User: How does a binder grip a surface that mixes long, positively charged side chains with small hydrophobic patches? The target is YybR, a putative HTH-type transcriptional regulator from bacteria, and the binder is an 88-residue helical miniprotein.

Target: MAKTPTGKSTLPKTDARPPAVRKKEGRSESAKEVSCPVESTLEAIGGRWKVLIIYHLLEATHRFGELTRLLQGVSARTLTRQLRELEESGIIDRHVHQVIPPKVEYSLTDLGRALEPVLQAMHAWGEQVDSRRK

Starting binder: MFEERIEEFFEKLRKAMLKAIKEGESKELVKQIVFLAYAAFMEQLLEDFKEEYDLEDEEALEELKRLFKYAKKRYKELKKEIERRYSQ

A model of the two together, with the target as the first chain:
């Protein structure tokens, strides 16, 4: 039923509820275009690499070299860009240790750690997909 | 031969750097790419060196210092090249 009622129920009698729902449509009219918080999330963590970076950082602080090994197929150029964007978004912190050789570590900020439930939901959904392949 | 590994690394890093510049990456991003790659490489080099040599051996420690000085010189050369390429 979930997905349907539109059709049917739709219907008719209706008006009261649908109008209430229309407040959500007003959101798309709100200033400028930034309207749905899901879009803000997508802009901040969209793409394959950012989610995977956050996923690994939820478990531990990592050095740049470790991330290149955990994220198979990522180039140093791509990883550098992804980390810079996450840092600019306030999701991760970058720590350069002044030692020899230099050591660069990344960890989640409080804002970044707040994404944990989102990543856990994504992970759980992915497990369902994998189990269907047997 | 650790020195040869350093040379091979910087040759590959320079090629990657030049490609990123040619493809329009900003100066700031290119500098970060080079620095992060260098830092990660030097961490691995140190770990590998310590697996083959005992750093309490004075000759081994001096060789490590020489290798690090050489690598830092090559890194500084790449940083200077970045500045030249973006200044024109």
């Amino acid at each position: 039923m979930a997905k349907t009622p539109t059709g049917k129920s739709t219907l008719p009698k209706t008006d009261a509820r649908p109008p209430a729902v229309r407040k959500k449509e007003g959101r798309s009219e709100s200033a400028k275009e930034v309207s749905c918080p899901v879009e803000s999330t997508l802009e901040a963590i969209g793409g394959r690499w950012k989610v995977l970076i956050i996923y690994h950082l939820l478990e531990a602080t990592h050095r740049f070299g470790e991330l290149t090994r955990l994220l198979q197929g990522v180039s140093a150029r791509t990883l550098t860009r992804q980390l810079r964007e996450l840092e600019e978004s306030g999701i991760i912190d970058r720590h350069v240790h002044q030692v020899i050789p230099p050591k660069v570590e990344y960890s989640l900020t409080d804002l970044g750690r707040a994404l944990e439930p989102v990543l856990q939901a994504m992970h759980a959904w992915g497990e369902q997909v994998d189990s269907r392949r047997k | 031969m650790f020195e040869e590994r350093i040379e091979e690394f910087f040759e590959k890093l320079r090629k990657a750097m030049l490609k990123a510049i040619k493809e329009g990456e900003s100066k700031e991003l290119v500098k970060q790419i080079v620095f992060l790659a260098y830092a990660a490489f030097m961490e691995q080099l140190l770990e590998d060196f310590k697996e083959e040599y005992d750093l309490e051996d004075e000759e081994a420690l001096e060789e490590l210092k020489r290798l690090f000085k050489y690598a830092k010189k090559r890194y500084k050369e790449l940083k200077k090249e970045i500045e030249r390429r973006y200044s024109q």

Reply: It has to accommodate both chemistries. The site spans an arginine-rich helix bearing target R77, R81 and R84, neighboring strands, and a loop containing I100, P101 and P102. All structures and binding effects here are computed rather than measured, and may be mistaken.

User: Each step is compared with the baseline, the best design so far. Binder E25, in a loop, forms salt bridges with target R77 and R81. What does E25D do?

Reply: It is computed to be strongly unfavorable, and no reliable binding pose emerges. Aspartate keeps the charge but is one carbon shorter, so it may fail to reach both arginines.

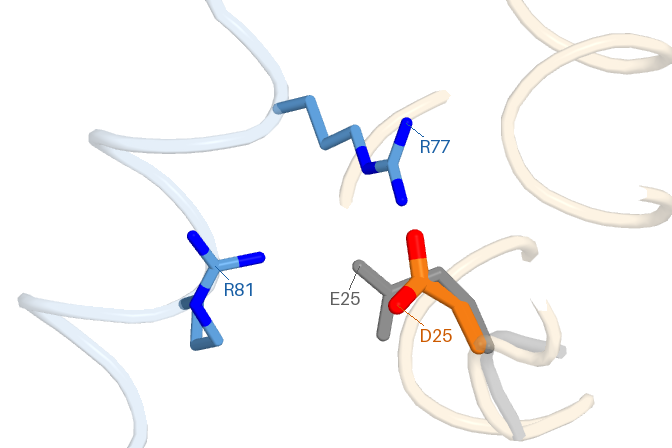
E25D is overlaid on the earlier design's pose near target R77 and R81, with the old side chain gray, the new one orange and target residues blue. In every panel, a dashed line is a polar contact in that particular model; the text counts only contacts that most of the models share.

User: M42, on the binder's second helix, rests against target P101. How about M42Y?

Reply: That is computed to be unfavorable. Tyrosine still meets P101, but binder F68 loses contact with target I100 and P101. The bulky ring probably disturbs the packing around this loop.

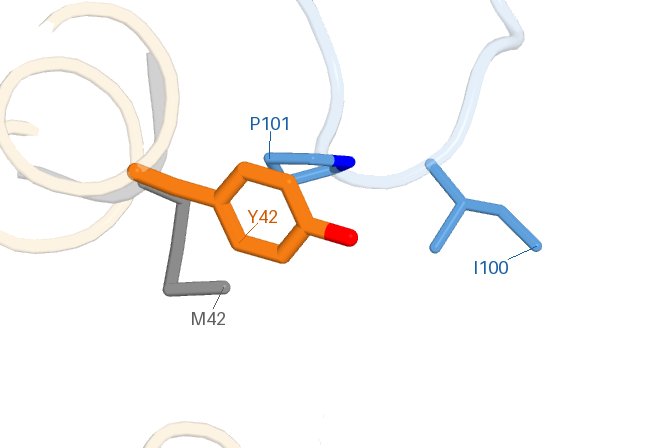
M42Y is shown beside target I100 and P101.

User: Binder L36, on the same helix, touches target F64, T80 and V104. What about L36N?

Reply: The substitution is computed to be strongly favorable and enters the baseline. Asparagine gives up V104, keeps F64, and hydrogen-bonds to target T80, R94 and Y106. Its amide can both donate and accept hydrogen bonds, so it likely satisfies polar groups that leucine cannot.

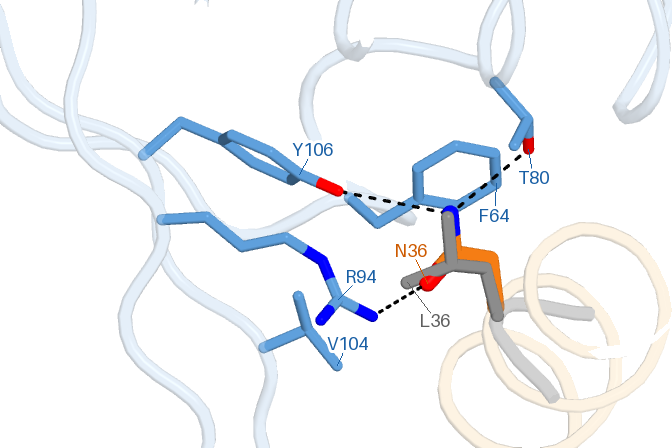
L36N is shown among target F64, T80, R94, V104 and Y106.

User: On the binder's third helix, F68 lies against target I100 and P101. And F68Y?

Reply: The effect is computed to be unfavorable. Both contacts persist, while binder Q32 loses touch with target R94. The added hydroxyl may suit this nonpolar patch poorly, though the contacts offer no clear explanation.

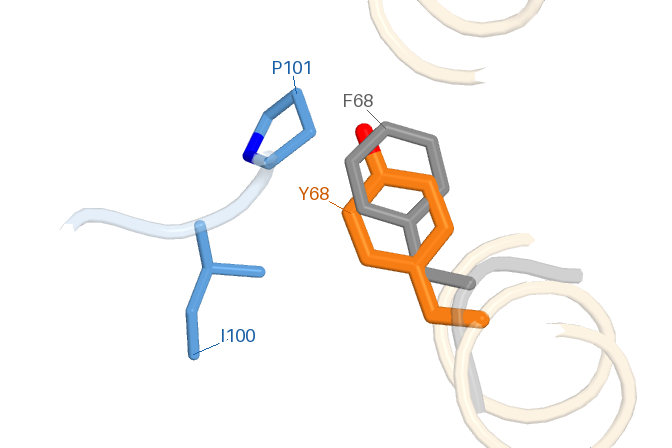
F68Y is shown with target I100 and P101.

User: Binder I33, on the second helix, contacts target R77 and T80. What happens with I33F?

Reply: This one is computed to be favorable, so the baseline now carries L36N/I33F. Phenylalanine keeps both contacts and adds target A76, while binder Q32 gains contact with target R84. The broad ring plausibly covers more of the target helix.

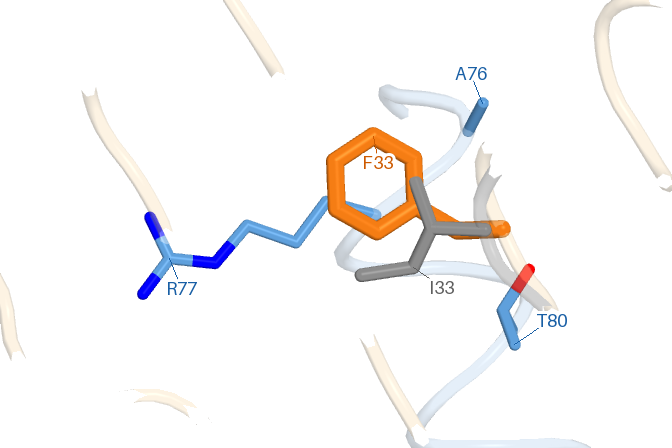
I33F is shown against target A76, R77 and T80.

User: Binder E25 still pairs with target R77 and R81. How does E25V fare?

Reply: It is computed to be very unfavorable. Valine only grazes R77, and both salt bridges disappear. Together with the aspartate result, this suggests that the position needs both charge and reach.

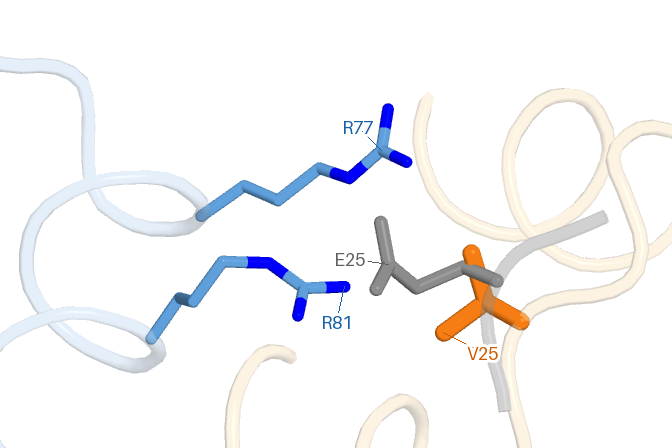
E25V is shown near target R77 and R81.

User: Binder E43, on the second helix, forms a salt bridge with target R63 and touches K103. What about E43L?

Reply: The change is computed to be heavily unfavorable, leaving no dependable model of the complex. Leucine cannot form a salt bridge, which probably removes an anchor at this end of the site.

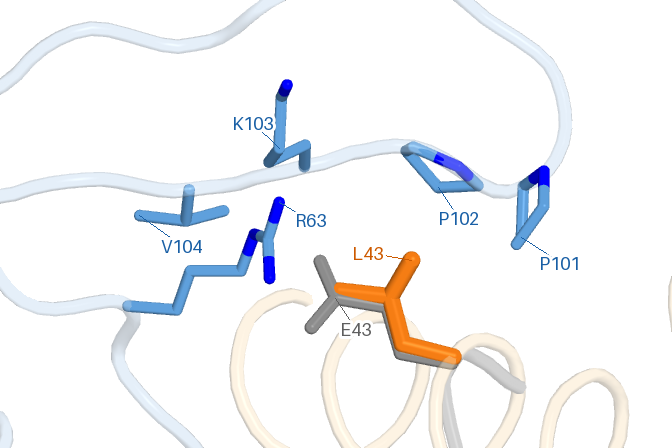
E43L is overlaid on the earlier design's pose near target R63, P101, P102, K103 and V104.

User: And E43T, putting a polar residue in place of that same partner of R63 and K103?

Reply: That too is computed to be strongly unfavorable, with the binder's placement uncertain. Threonine is short and uncharged, so polarity alone apparently cannot replace glutamate's carboxylate.

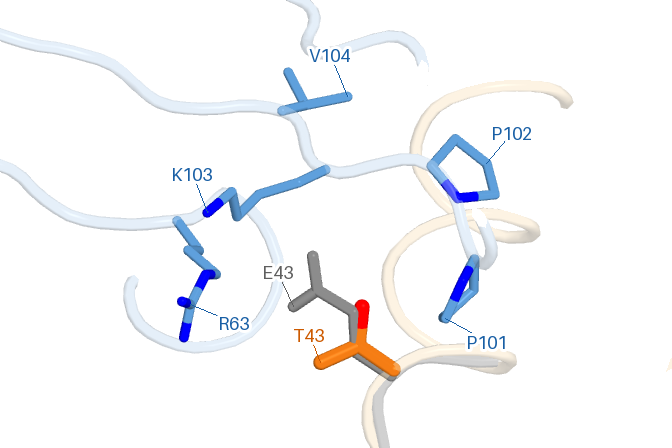
E43T is overlaid on the earlier design's pose near target R63, P101, P102, K103 and V104.

User: Back at binder M42, against target P101, what does M42L do?

Reply: It is computed to be neutral, and methionine stays. Leucine makes the same P101 contact. The position seems to accept a medium aliphatic side chain more readily than tyrosine's ring.

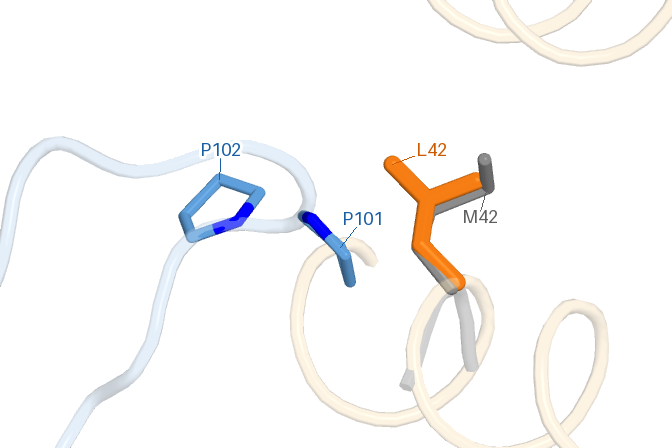
M42L is shown beside target P101 and P102.

User: Binder Q32, on the second helix, touches target T80, R84 and R94 and hydrogen-bonds to R84. How about Q32I?

Reply: That substitution is computed to be unfavorable. Isoleucine retains only T80. Lacking glutamine's length and amide, it presumably cannot engage the two arginines.

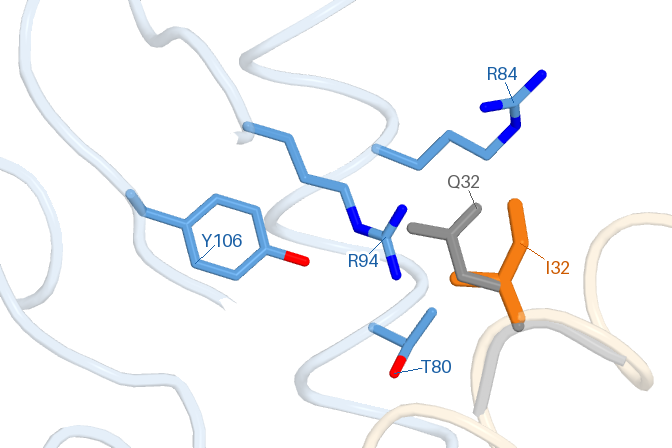
Q32I is shown with target T80, R84, R94 and Y106.

User: On the binder's first helix, E23 forms a salt bridge with target R77. What about E23D?

Reply: Binding is computed to be essentially unchanged, and the baseline keeps glutamate. Aspartate preserves the salt bridge and also sits against R77. Unlike at position 25, the shorter acid appears to reach well enough.

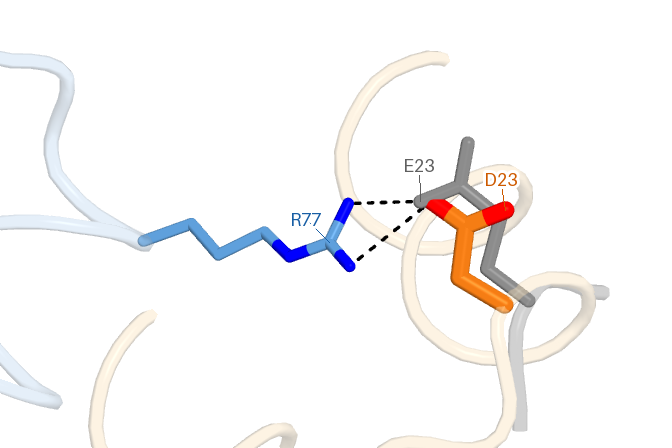
E23D is shown next to target R77.

User: Binder K65, on the third helix, has no persistent contact with the target. And K65M?

Reply: The swap is computed to be neutral and is not carried forward. Methionine makes no lasting contact either, so the position probably lies outside the interface.

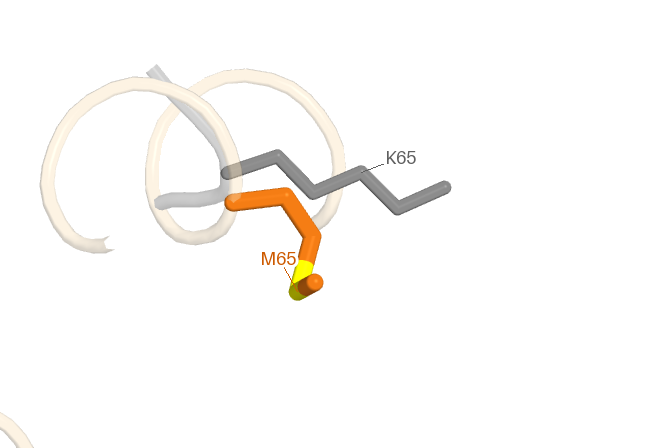
K65M is shown with no target residue close enough to draw.

User: Binder E28, early in the second helix, now only brushes target R84. What does E28D do?

Reply: It is computed to make little difference, so glutamate remains. Aspartate's contact with R84 is just as faint, suggesting that neither acid contributes much here.

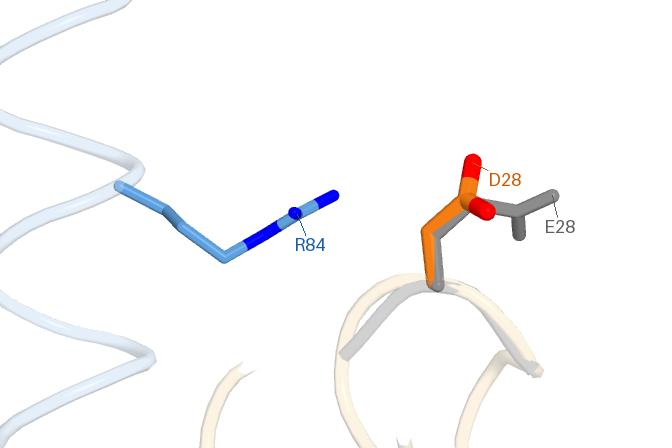
E28D is shown near target R84.

User: What about Q32S, replacing the binder glutamine that meets target T80, R84 and R94?

Reply: The result is computed to be strongly unfavorable. Serine hardly reaches T80 and loses both arginines. It fares worse than isoleucine, perhaps because it forfeits the packing on T80 as well as the hydrogen bond.

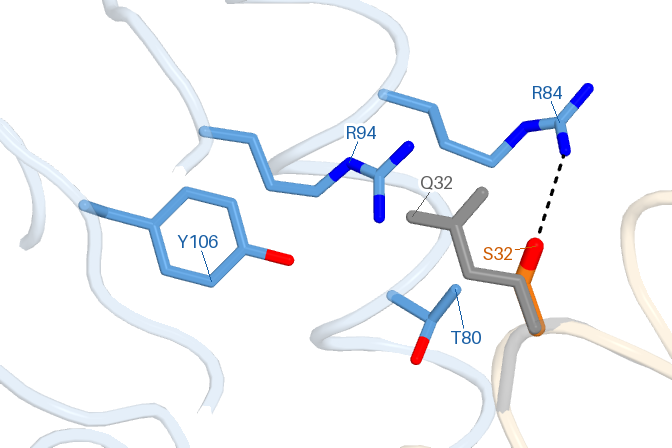
Q32S is shown with target T80, R84, R94 and Y106.

User: Binder F33 covers target A76, R77 and T80. How does F33Y compare?

Reply: Tyrosine is computed to be unfavorable. All three contacts remain, so they do not explain the decline. One possibility is that the hydroxyl is partly buried without a hydrogen-bond partner.

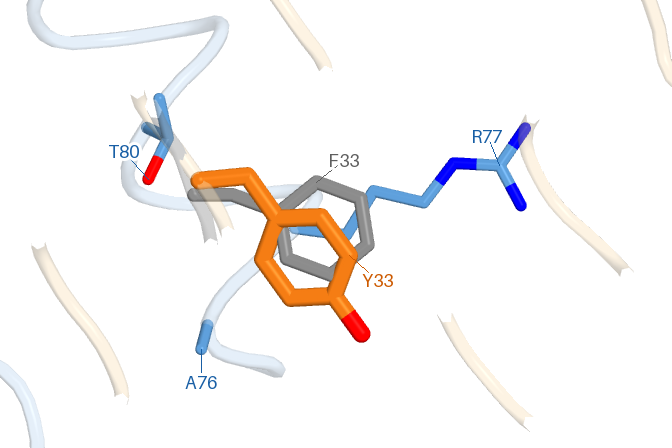
F33Y is shown against target A76, R77 and T80.

User: And F33L, changing the same ring over A76, R77 and T80?

Reply: That is computed to be very unfavorable. Leucine touches A76 and R77 but misses T80, and binder L29 loses T80 too. Isoleucine and both aromatics reach T80, so shape seems to matter beyond hydrophobicity.

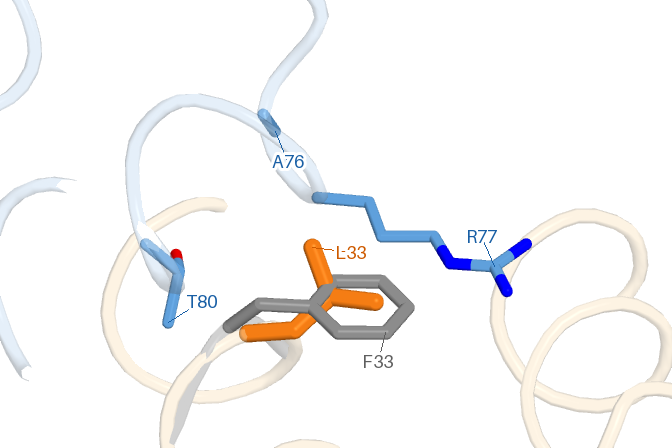
F33L is shown near target A76, R77 and T80.

User: Which design comes out best overall?

Reply: The one carrying L36N/I33F. It is computed to be far more favorable than the start, with a confidently modelled interface.

Final binder: MFEERIEEFFEKLRKAMLKAIKEGESKELVKQFVFNAYAAFMEQLLEDFKEEYDLEDEEALEELKRLFKYAKKRYKELKKEIERRYSQ

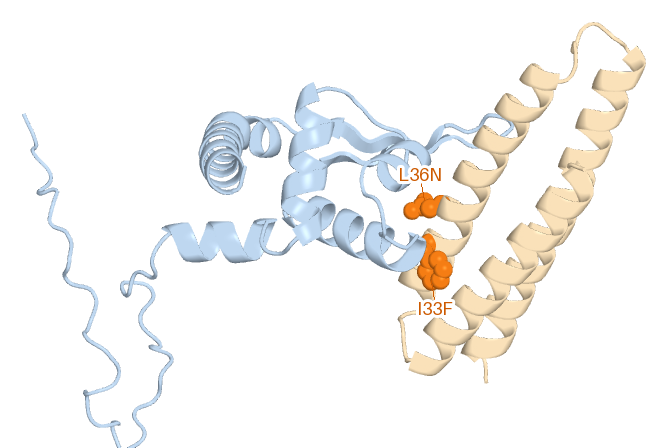
The whole final complex is shown with the target pale blue, the binder pale orange and the substituted side chains, F33 and N36, as orange spheres.

User: What does this target want from a binder?

Reply: The predictions favor acidic anchors at both ends of the site: binder E25 for target R77 and R81, and binder E43 for target R63. Either acid serves at binder position 23.

Between the anchors, they favor amides that reach polar partners: binder N36 for target T80, R94 and Y106, and binder Q32 for target R84. Nonpolar packing comes from binder F33 on target A76, R77 and T80, and from binder F68 and a methionine or leucine at 42 on the target's proline loop. Binder positions 28 and 65 tolerate the substitutions tried.

The predictions argue against shortening E25, removing the charge at 25 or 43, replacing the amides with isoleucine or serine at 32 or leucine at 36, placing leucine at 33, and using tyrosine at 33, 42 or 68.